Interviewer: The binder covers a surface made mostly of loops, with a few strand and helix residues, on a bacterial HIT domain-containing protein.

The target sequence is: MPADFLRPDPPAAGCELCHESGGTLVWQDDAWRVIRIADANFPGFYRVVSRQHVAEFSDLDDAARARAMTLVAVVERALRETLAPTKVNLAALGNMVPHLHWHVIARFDWDSHFPQPIWGARQREVQPPAAERLAQRLTGLDERVATALSRAS

The starting minibinder, 91 residues long, is: NKAFSAEAMRSLSDADIEELMREIEALARARGIDISEHEAVFLESLRELRTVEDRASFYQLAAKLYRKLGGDLKKFRLFGLVMARRFGVYQ

Predicted structure:
């Protein structure tokens, strides 16, 4: 069974994640979408997004919650193997855009914000930007993520 | 696909600011939210986008708006959804 949201809200007016992919589409199935977010300072930045408008993680049934976390873990592993980050940050916040999305973000102890979350205060200037510094390792990363997600399906 | 760009925010013209305000007003109407008490507050916050240096300064601006709205989450999300749509920025 694809993720079967017990009572998804109807699409909300103005919700980006209802009406658009929300980023570069990397992989999807009938219930989930994985997108890459472009950011020069945080180049290994993905989101696992419910395709239906679901606000809270506990609005999902047990199988859908387990599936979401499997996809998150697959993305995290691909980042670890490809980029060797200091840490991967996992978060679902939703204070501005309530449509459920899990951030999966590769972090380096030299990145512009470490040890703050990417939404916190900048800690240092990074030159060249992280995306340029990691450019060789980033080649083919989306394809590696998509392949890993397909194998977990 | 949108990437966060502080430069895009800093480069907003007065006409761009007016258009963003119209988007907030249209979304408010679509959701049945009366923002008449806070139109100046939204407009001030939209103009402040021109001062954004990075993600952190954007979220500080957003938090300031939330406080000026008296913690009204429904009104705050009008701004957040328009920002997500136009600039790809949200938590």
């Amino acid at each position: 069974m694809p993720a079967d949201f017990l009572r998804p809200d109807p699409p909300a007016a103005g919700c980006e994640l209802c009406h658009e992919s929300g980023g570069t589409l990397v992989w999807q199935d009938d219930a989930w979408r994985v997108i890459r977010i472009a950011d020069a300072n945080f180049p290994g930045f993905y989101r696992v997004v419910s395709r239906q408008h679901v606000a809270e993680f506990s609005d999902l049934d047990d199988a859908a919650r387990a599936r979401a976390m499997t996809l998150v873990a697959v993305v995290e592993r691909a980042l670890r193997e490809t980029l060797a980050p200091t840490k991967v940050n996992l978060a679902a916040l939703g204070n501005m855009v309530p449509h459920l999305h899990w951030h999966v973000i590769a972090r380096f102890d030299w990145d512009s914000h470490f040890p703050q979350p990417i939404w916190g205060a900048r800690q240092r200037e990074v030159q060249p930007p992280a995306a340029e510094r990691l450019a060789q390792r980033l080649t083919g990363l989306d394809e590696r993520v998509a392949t890993a997600l397909s194998r977990a399906s | 696909n949108k990437a966060f760009s502080a430069e895009a925010m800093r480069s907003l013209s007065d006409a761009d600011i007016e258009e963003l305000m119209r988007e907030i007003e249209a979304l408010a109407r679509a959701r049945g939210i009366d923002i008449s008490e806070h139109e100046a507050v939204f407009l001030e916050s939209l103009r402040e986008l021109r001062t954004v240096e990075d993600r952190a300064s954007f979220y500080q601006l957003a938090a300031k708006l939330y406080r000026k709205l008296g913690g009204d989450l429904k009104k705050f999300r009008l701004f957040g959804l328009v920002m997500a749509r136009r600039f790809g920025v949200y938590q």

How do they meet?

Designer: The binder's fourth and fifth helices gather around target M96, while its tail reaches target R47, H101 and H103. Every structure and outcome here is a computed prediction, not a laboratory measurement. Each design is compared with the parent sequence, meaning the best so far.

Interviewer: What happens with K2→R and Y90→M, in the binder's terminal loops?

Designer: The design ranks higher and becomes the parent sequence. Arginine keeps lysine's salt bridge to target E16. Methionine, like tyrosine, lies against target L17, R47, V97 and H101, keeping the backbone hydrogen bond to R47 but losing the side-chain one. Binder R55 and A62 gain contacts with target I118 and M96, respectively. A flexible side chain may settle better here, though neither mutation can be credited alone.

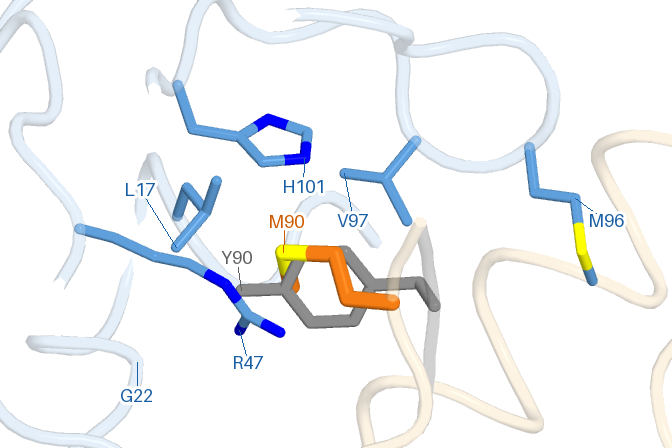
Y90→M near target L17, R47, V97 and H101, with the old side chain gray, the new orange and target residues blue. Only one of the repeated predictions is pictured each time, with dashes for its possible hydrogen bonds; the discussion ignores those that don't recur across predictions.

Interviewer: And A30→F in helix 2, with R85→Q in helix 5?

Designer: That pair comes out far behind. A30 only grazes target A13, and R85 grazes target G14 and E16. The variant cannot be placed reliably, and such faint contacts don't explain why.

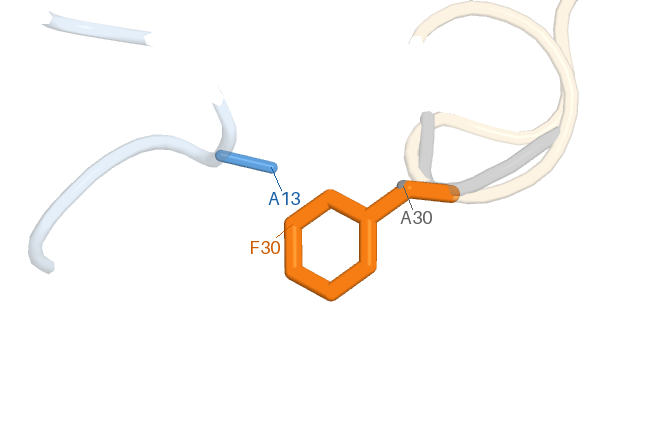
A30→F beside target A13, overlaid on the parent's pose.

Interviewer: What about R31→F in helix 2 and Q91→A at the tail's tip?

Designer: They are predicted to be very harmful. Position 31 trades a hydrogen bond to the target's A13 backbone for contact with its P8. Alanine still touches target W119 but leaves L93, and its backbone bonds move from target G94, H101 and H103 to N95 and M96. The binder shifts, perhaps because two anchors change together.

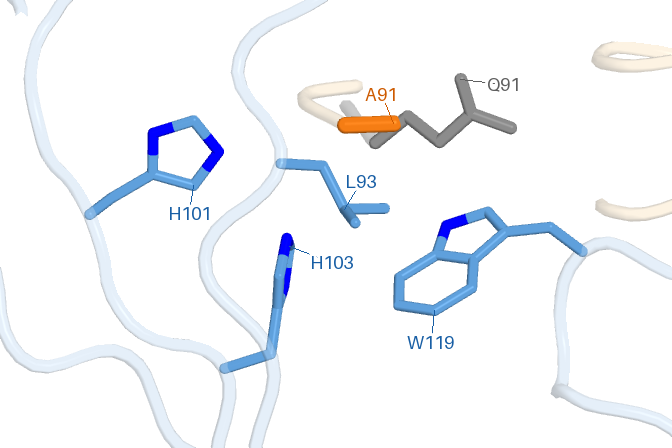
Q91→A with target L93, H101, H103 and W119.

Interviewer: How do R77→E and R85→E fare in helix 5?

Designer: The design ranks far lower, with no dependable placement. In the parent sequence, R77 hydrogen-bonds to the backbone of target G94 and N95 and rests on M96 and P98. Glutamate's side chain cannot donate those bonds, and E85 might repel target E16.

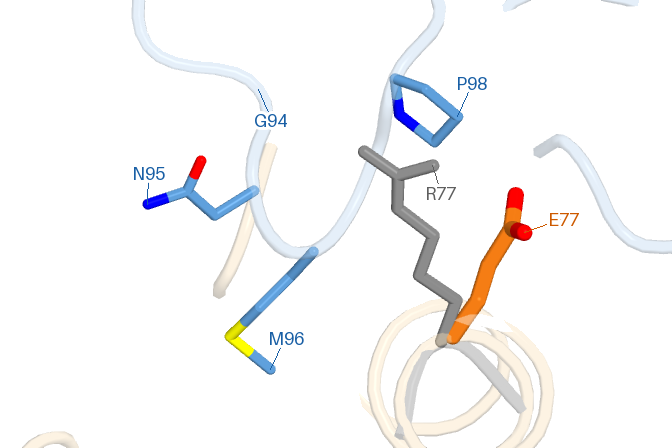
R77→E overlaid on the parent's pose, near target G94, N95, M96 and P98.

Interviewer: Suppose A3→R in the opening loop accompanies R55→L in helix 4?

Designer: The combination is predicted to be strongly deleterious. Position 3 still touches target A38, but leucine cannot form R55's salt bridge to target D39 and only brushes I118. Binder R77 and Q91 also lose their bonds to target G94. The missing charge pair is a plausible cause.

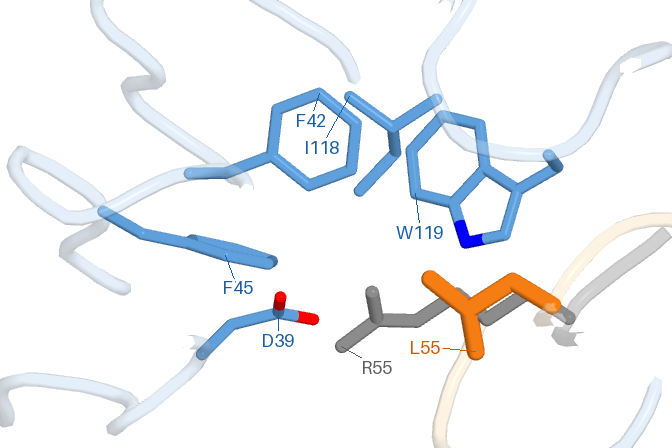
R55→L among target D39, I118 and W119.

Interviewer: What do R2→L and A3→P do to that opening loop?

Designer: They come out behind in the prediction. Leucine gives up the salt bridge to target E16 and finds no lasting partner. Proline keeps the contact with target A38, though it may constrain the loop awkwardly.

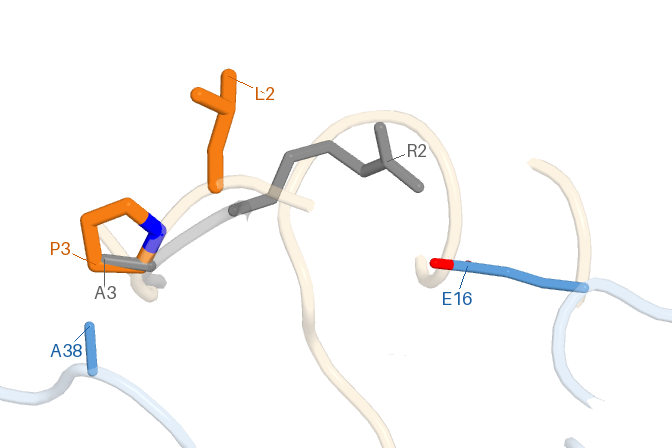
R2→L and A3→P beside target E16 and A38.

Interviewer: And A3→Y with R55→G?

Designer: This design ranks lower. Tyrosine stays against target A38, but glycine has no side chain to reach target D39 or I118, and binder Q91 loses its backbone bond to target H101. Suspicion again falls on losing R55, and glycine may also loosen the helix.

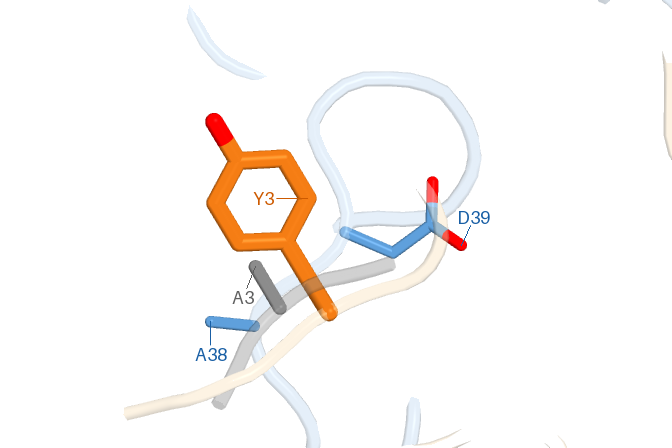
A3→Y next to target A38 and D39.

Interviewer: What comes of two methionines, R77→M and Q91→M?

Designer: They rank far lower, leaving the binder's position uncertain. Methionine cannot reproduce R77's side-chain hydrogen bonds. Q91 ordinarily sits against target L93 and W119 and bonds through its backbone, which methionine could in principle also do, so its share is unclear.

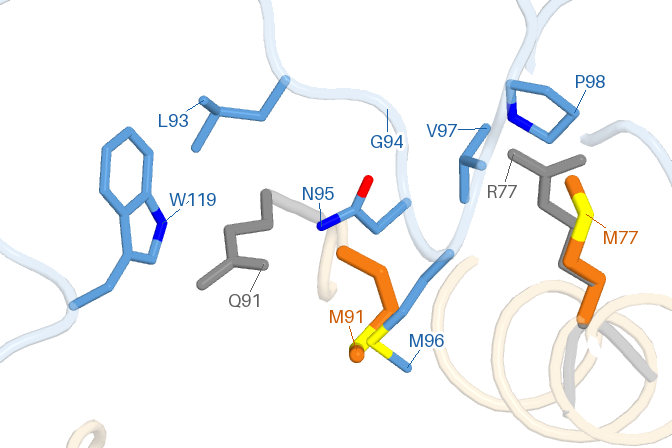
R77→M and Q91→M on the parent's pose, with target L93 through P98 and W119.

Interviewer: How about F76→Q and F79→L, both in helix 5?

Designer: Together they are predicted to be very harmful, and no reliable pose emerges. Both phenylalanines press against target M96 in the parent sequence. Making one polar and the other smaller may strip too much hydrophobic cover from that methionine.

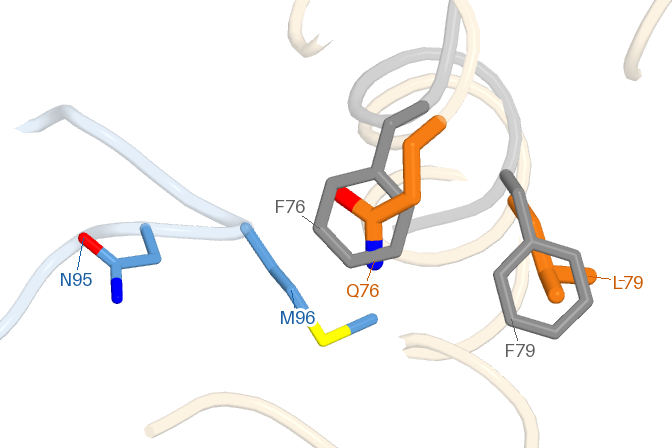
F76→Q and F79→L on the parent's pose, near target N95 and M96.

Interviewer: Where do F58→L in helix 4 and R85→Y land?

Designer: Far behind the parent sequence. Leucine lets go of target M96, while tyrosine reaches target L6 and R7. The binder moves, its D54 engaging target H113 and R122 as its L27 and R31 leave target A13. The new contacts apparently don't compensate for the old.

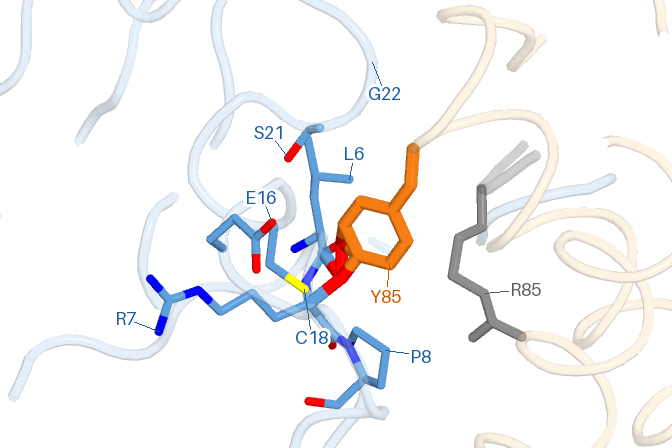
R85→Y with target L6, R7, P8 and E16.

Interviewer: What about the tryptophans R31→W and F79→W?

Designer: They rank lower. W31 leans on target P11 instead of bonding to the A13 backbone. W79 still meets target M96, but binder A62 and R77 no longer do, which suggests crowding. Binder M90 also loses its backbone bond to target R47.

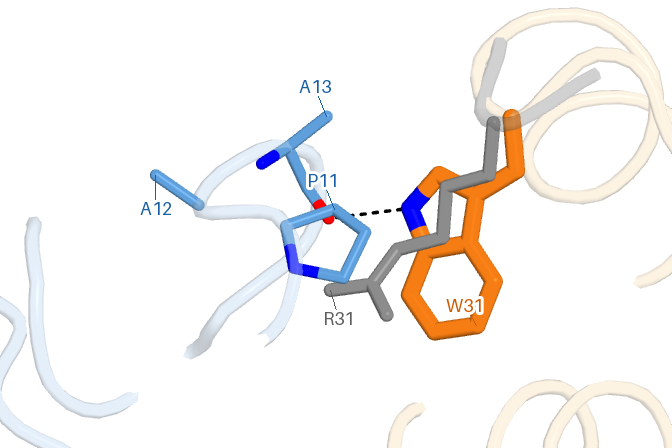
R31→W beside target P11, A12 and A13.

Interviewer: And R77→Q with G80→Y, in helix 5?

Designer: The pair is predicted to be strongly deleterious, with no trustworthy placement. G80 lies just within reach of target M96 and V97, so a tyrosine ring may not fit. Glutamine also shortens the side chain that bonds to target G94 and N95, and this design alone cannot separate the effects.

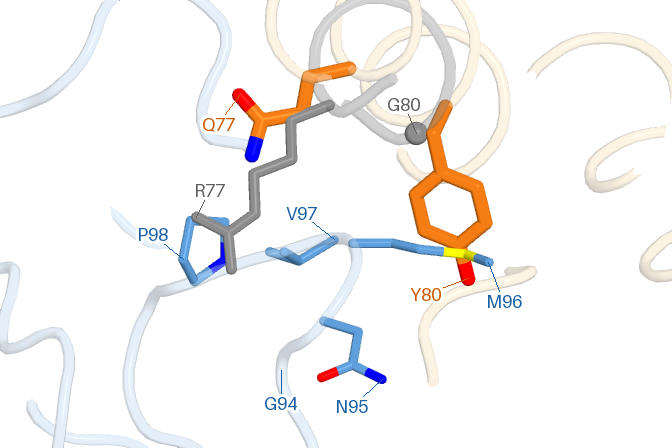
R77→Q and G80→Y along target G94 through P98.

Interviewer: What if R77→Q is paired with F79→L?

Designer: That comes out ahead, and both mutations join the parent sequence. Glutamine drops the bond to target G94 but keeps the one to N95, along with the M96 and P98 contacts. Leucine still touches target M96, and binder L81 gains target C15. Since each mutation appears earlier in a design ranking far lower, their partners there, G80→Y and F76→Q, look the likelier causes.

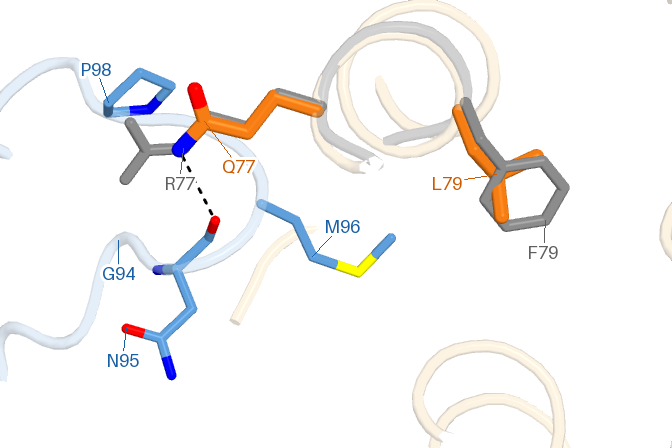
R77→Q and F79→L with target G94, N95, M96 and P98.

Interviewer: How do Y59→F in helix 4 and F76→L in helix 5 compare with that?

Designer: They are predicted to be beneficial, and both carry forward. Phenylalanine covers target M96 and W119 without tyrosine's hydroxyl, and leucine stays on M96, suggesting that position 76 needs hydrophobicity more than a ring. Binder F58 and L79 lose touch with target M96, while the backbone bond from binder M90 switches from target R47 to W119. The contacts don't clearly explain the gain.

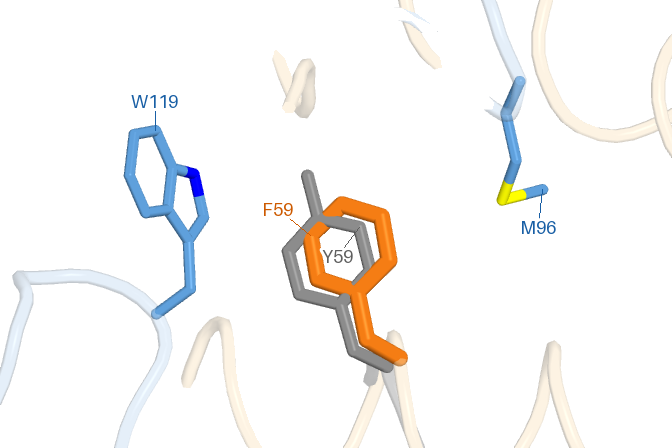
Y59→F against target M96 and W119.

Interviewer: What follows from R55→V and M90→E?

Designer: The design ranks far lower and has no convincing pose. Valine cannot pair with target D39 and has less reach toward I118 and W119. Glutamate puts a charge where methionine nestles against target L17 and V97, probably a costly burial even with target R47 nearby.

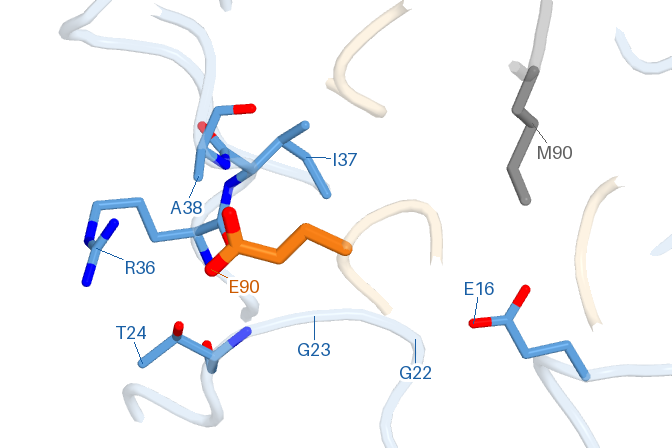
M90→E on the parent's pose, with target E16, G22, G23 and R36.

Interviewer: And L27→Y in helix 2, with M90→W?

Designer: They come out far behind. Tryptophan retains methionine's contacts, but tyrosine leaves target A13 and only skims L17. The binder shifts, its R31 losing target A13 and its N1 losing target G23, although binder F58 regains target M96 and binder R85 pairs with target E20. Added bulk at either site could be responsible.

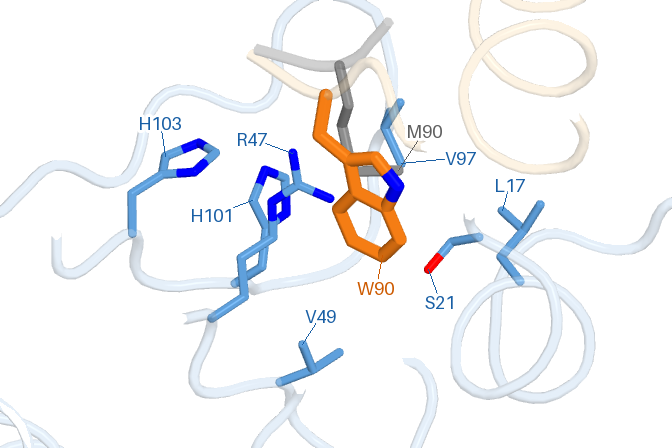
M90→W among target L17, R47, V97 and H101.

Interviewer: What about N1→D and A3→V in the opening loop?

Designer: These are predicted to be very harmful, and the binder's placement becomes doubtful. In the parent sequence, N1 rests on target G23 and A3 on target A38. Aspartate might be repelled by acidic target residues, or branched valine might fit poorly, but the contacts don't settle it.

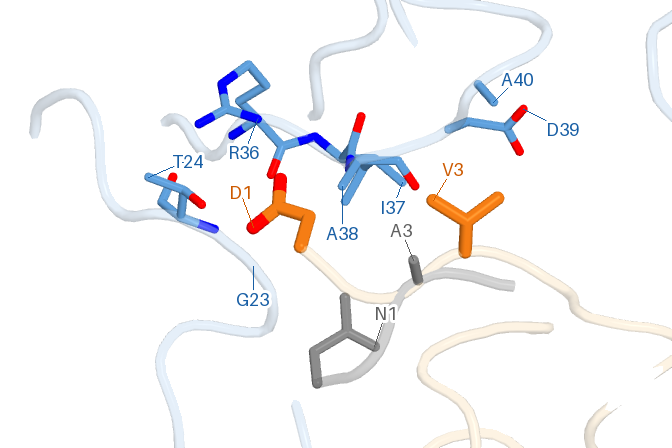
N1→D and A3→V on the parent's pose, near target G23, A38 and D39.

Interviewer: Which design is best overall?

Designer: The one carrying K2→R, Y59→F, F76→L, R77→Q, F79→L and Y90→M. It ranks far higher than the start, and its interface is predicted with confidence.

Its sequence is: NRAFSAEAMRSLSDADIEELMREIEALARARGIDISEHEAVFLESLRELRTVEDRASFFQLAAKLYRKLGGDLKKLQLLGLVMARRFGVMQ

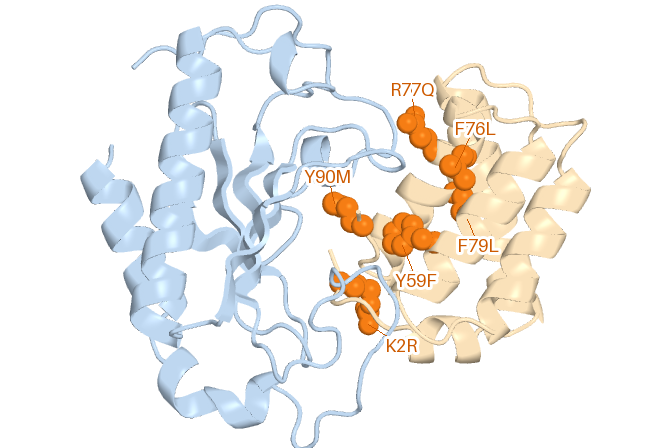
The whole final complex, with the target pale blue, the binder pale orange and side chains that differ from the start as orange spheres.

Interviewer: So what does this target want from a binder?

Designer: The predictions favor hydrophobic cover for target M96, supplied by binder F59, A62 and L76, with binder L81 against target C15 and V97. In the tail, they favor a flexible, nonpolar M90 among target L17, R47, V97 and H101, and Q91 against target L93 and W119, its backbone bonded to H103.

Around that core they favor polar anchors: arginine at 55 for target D39, arginine at 31 for the target's A13 backbone, and a hydrogen-bond donor at 77, not necessarily charged, for the target's N95 backbone.

Because the mutations come in pairs, the cautions are inferences. The predictions lean against removing binder R55, making position 76 polar, placing acids at 1, 77, 85 or 90, and putting large rings at 27, 30, 31 or 80.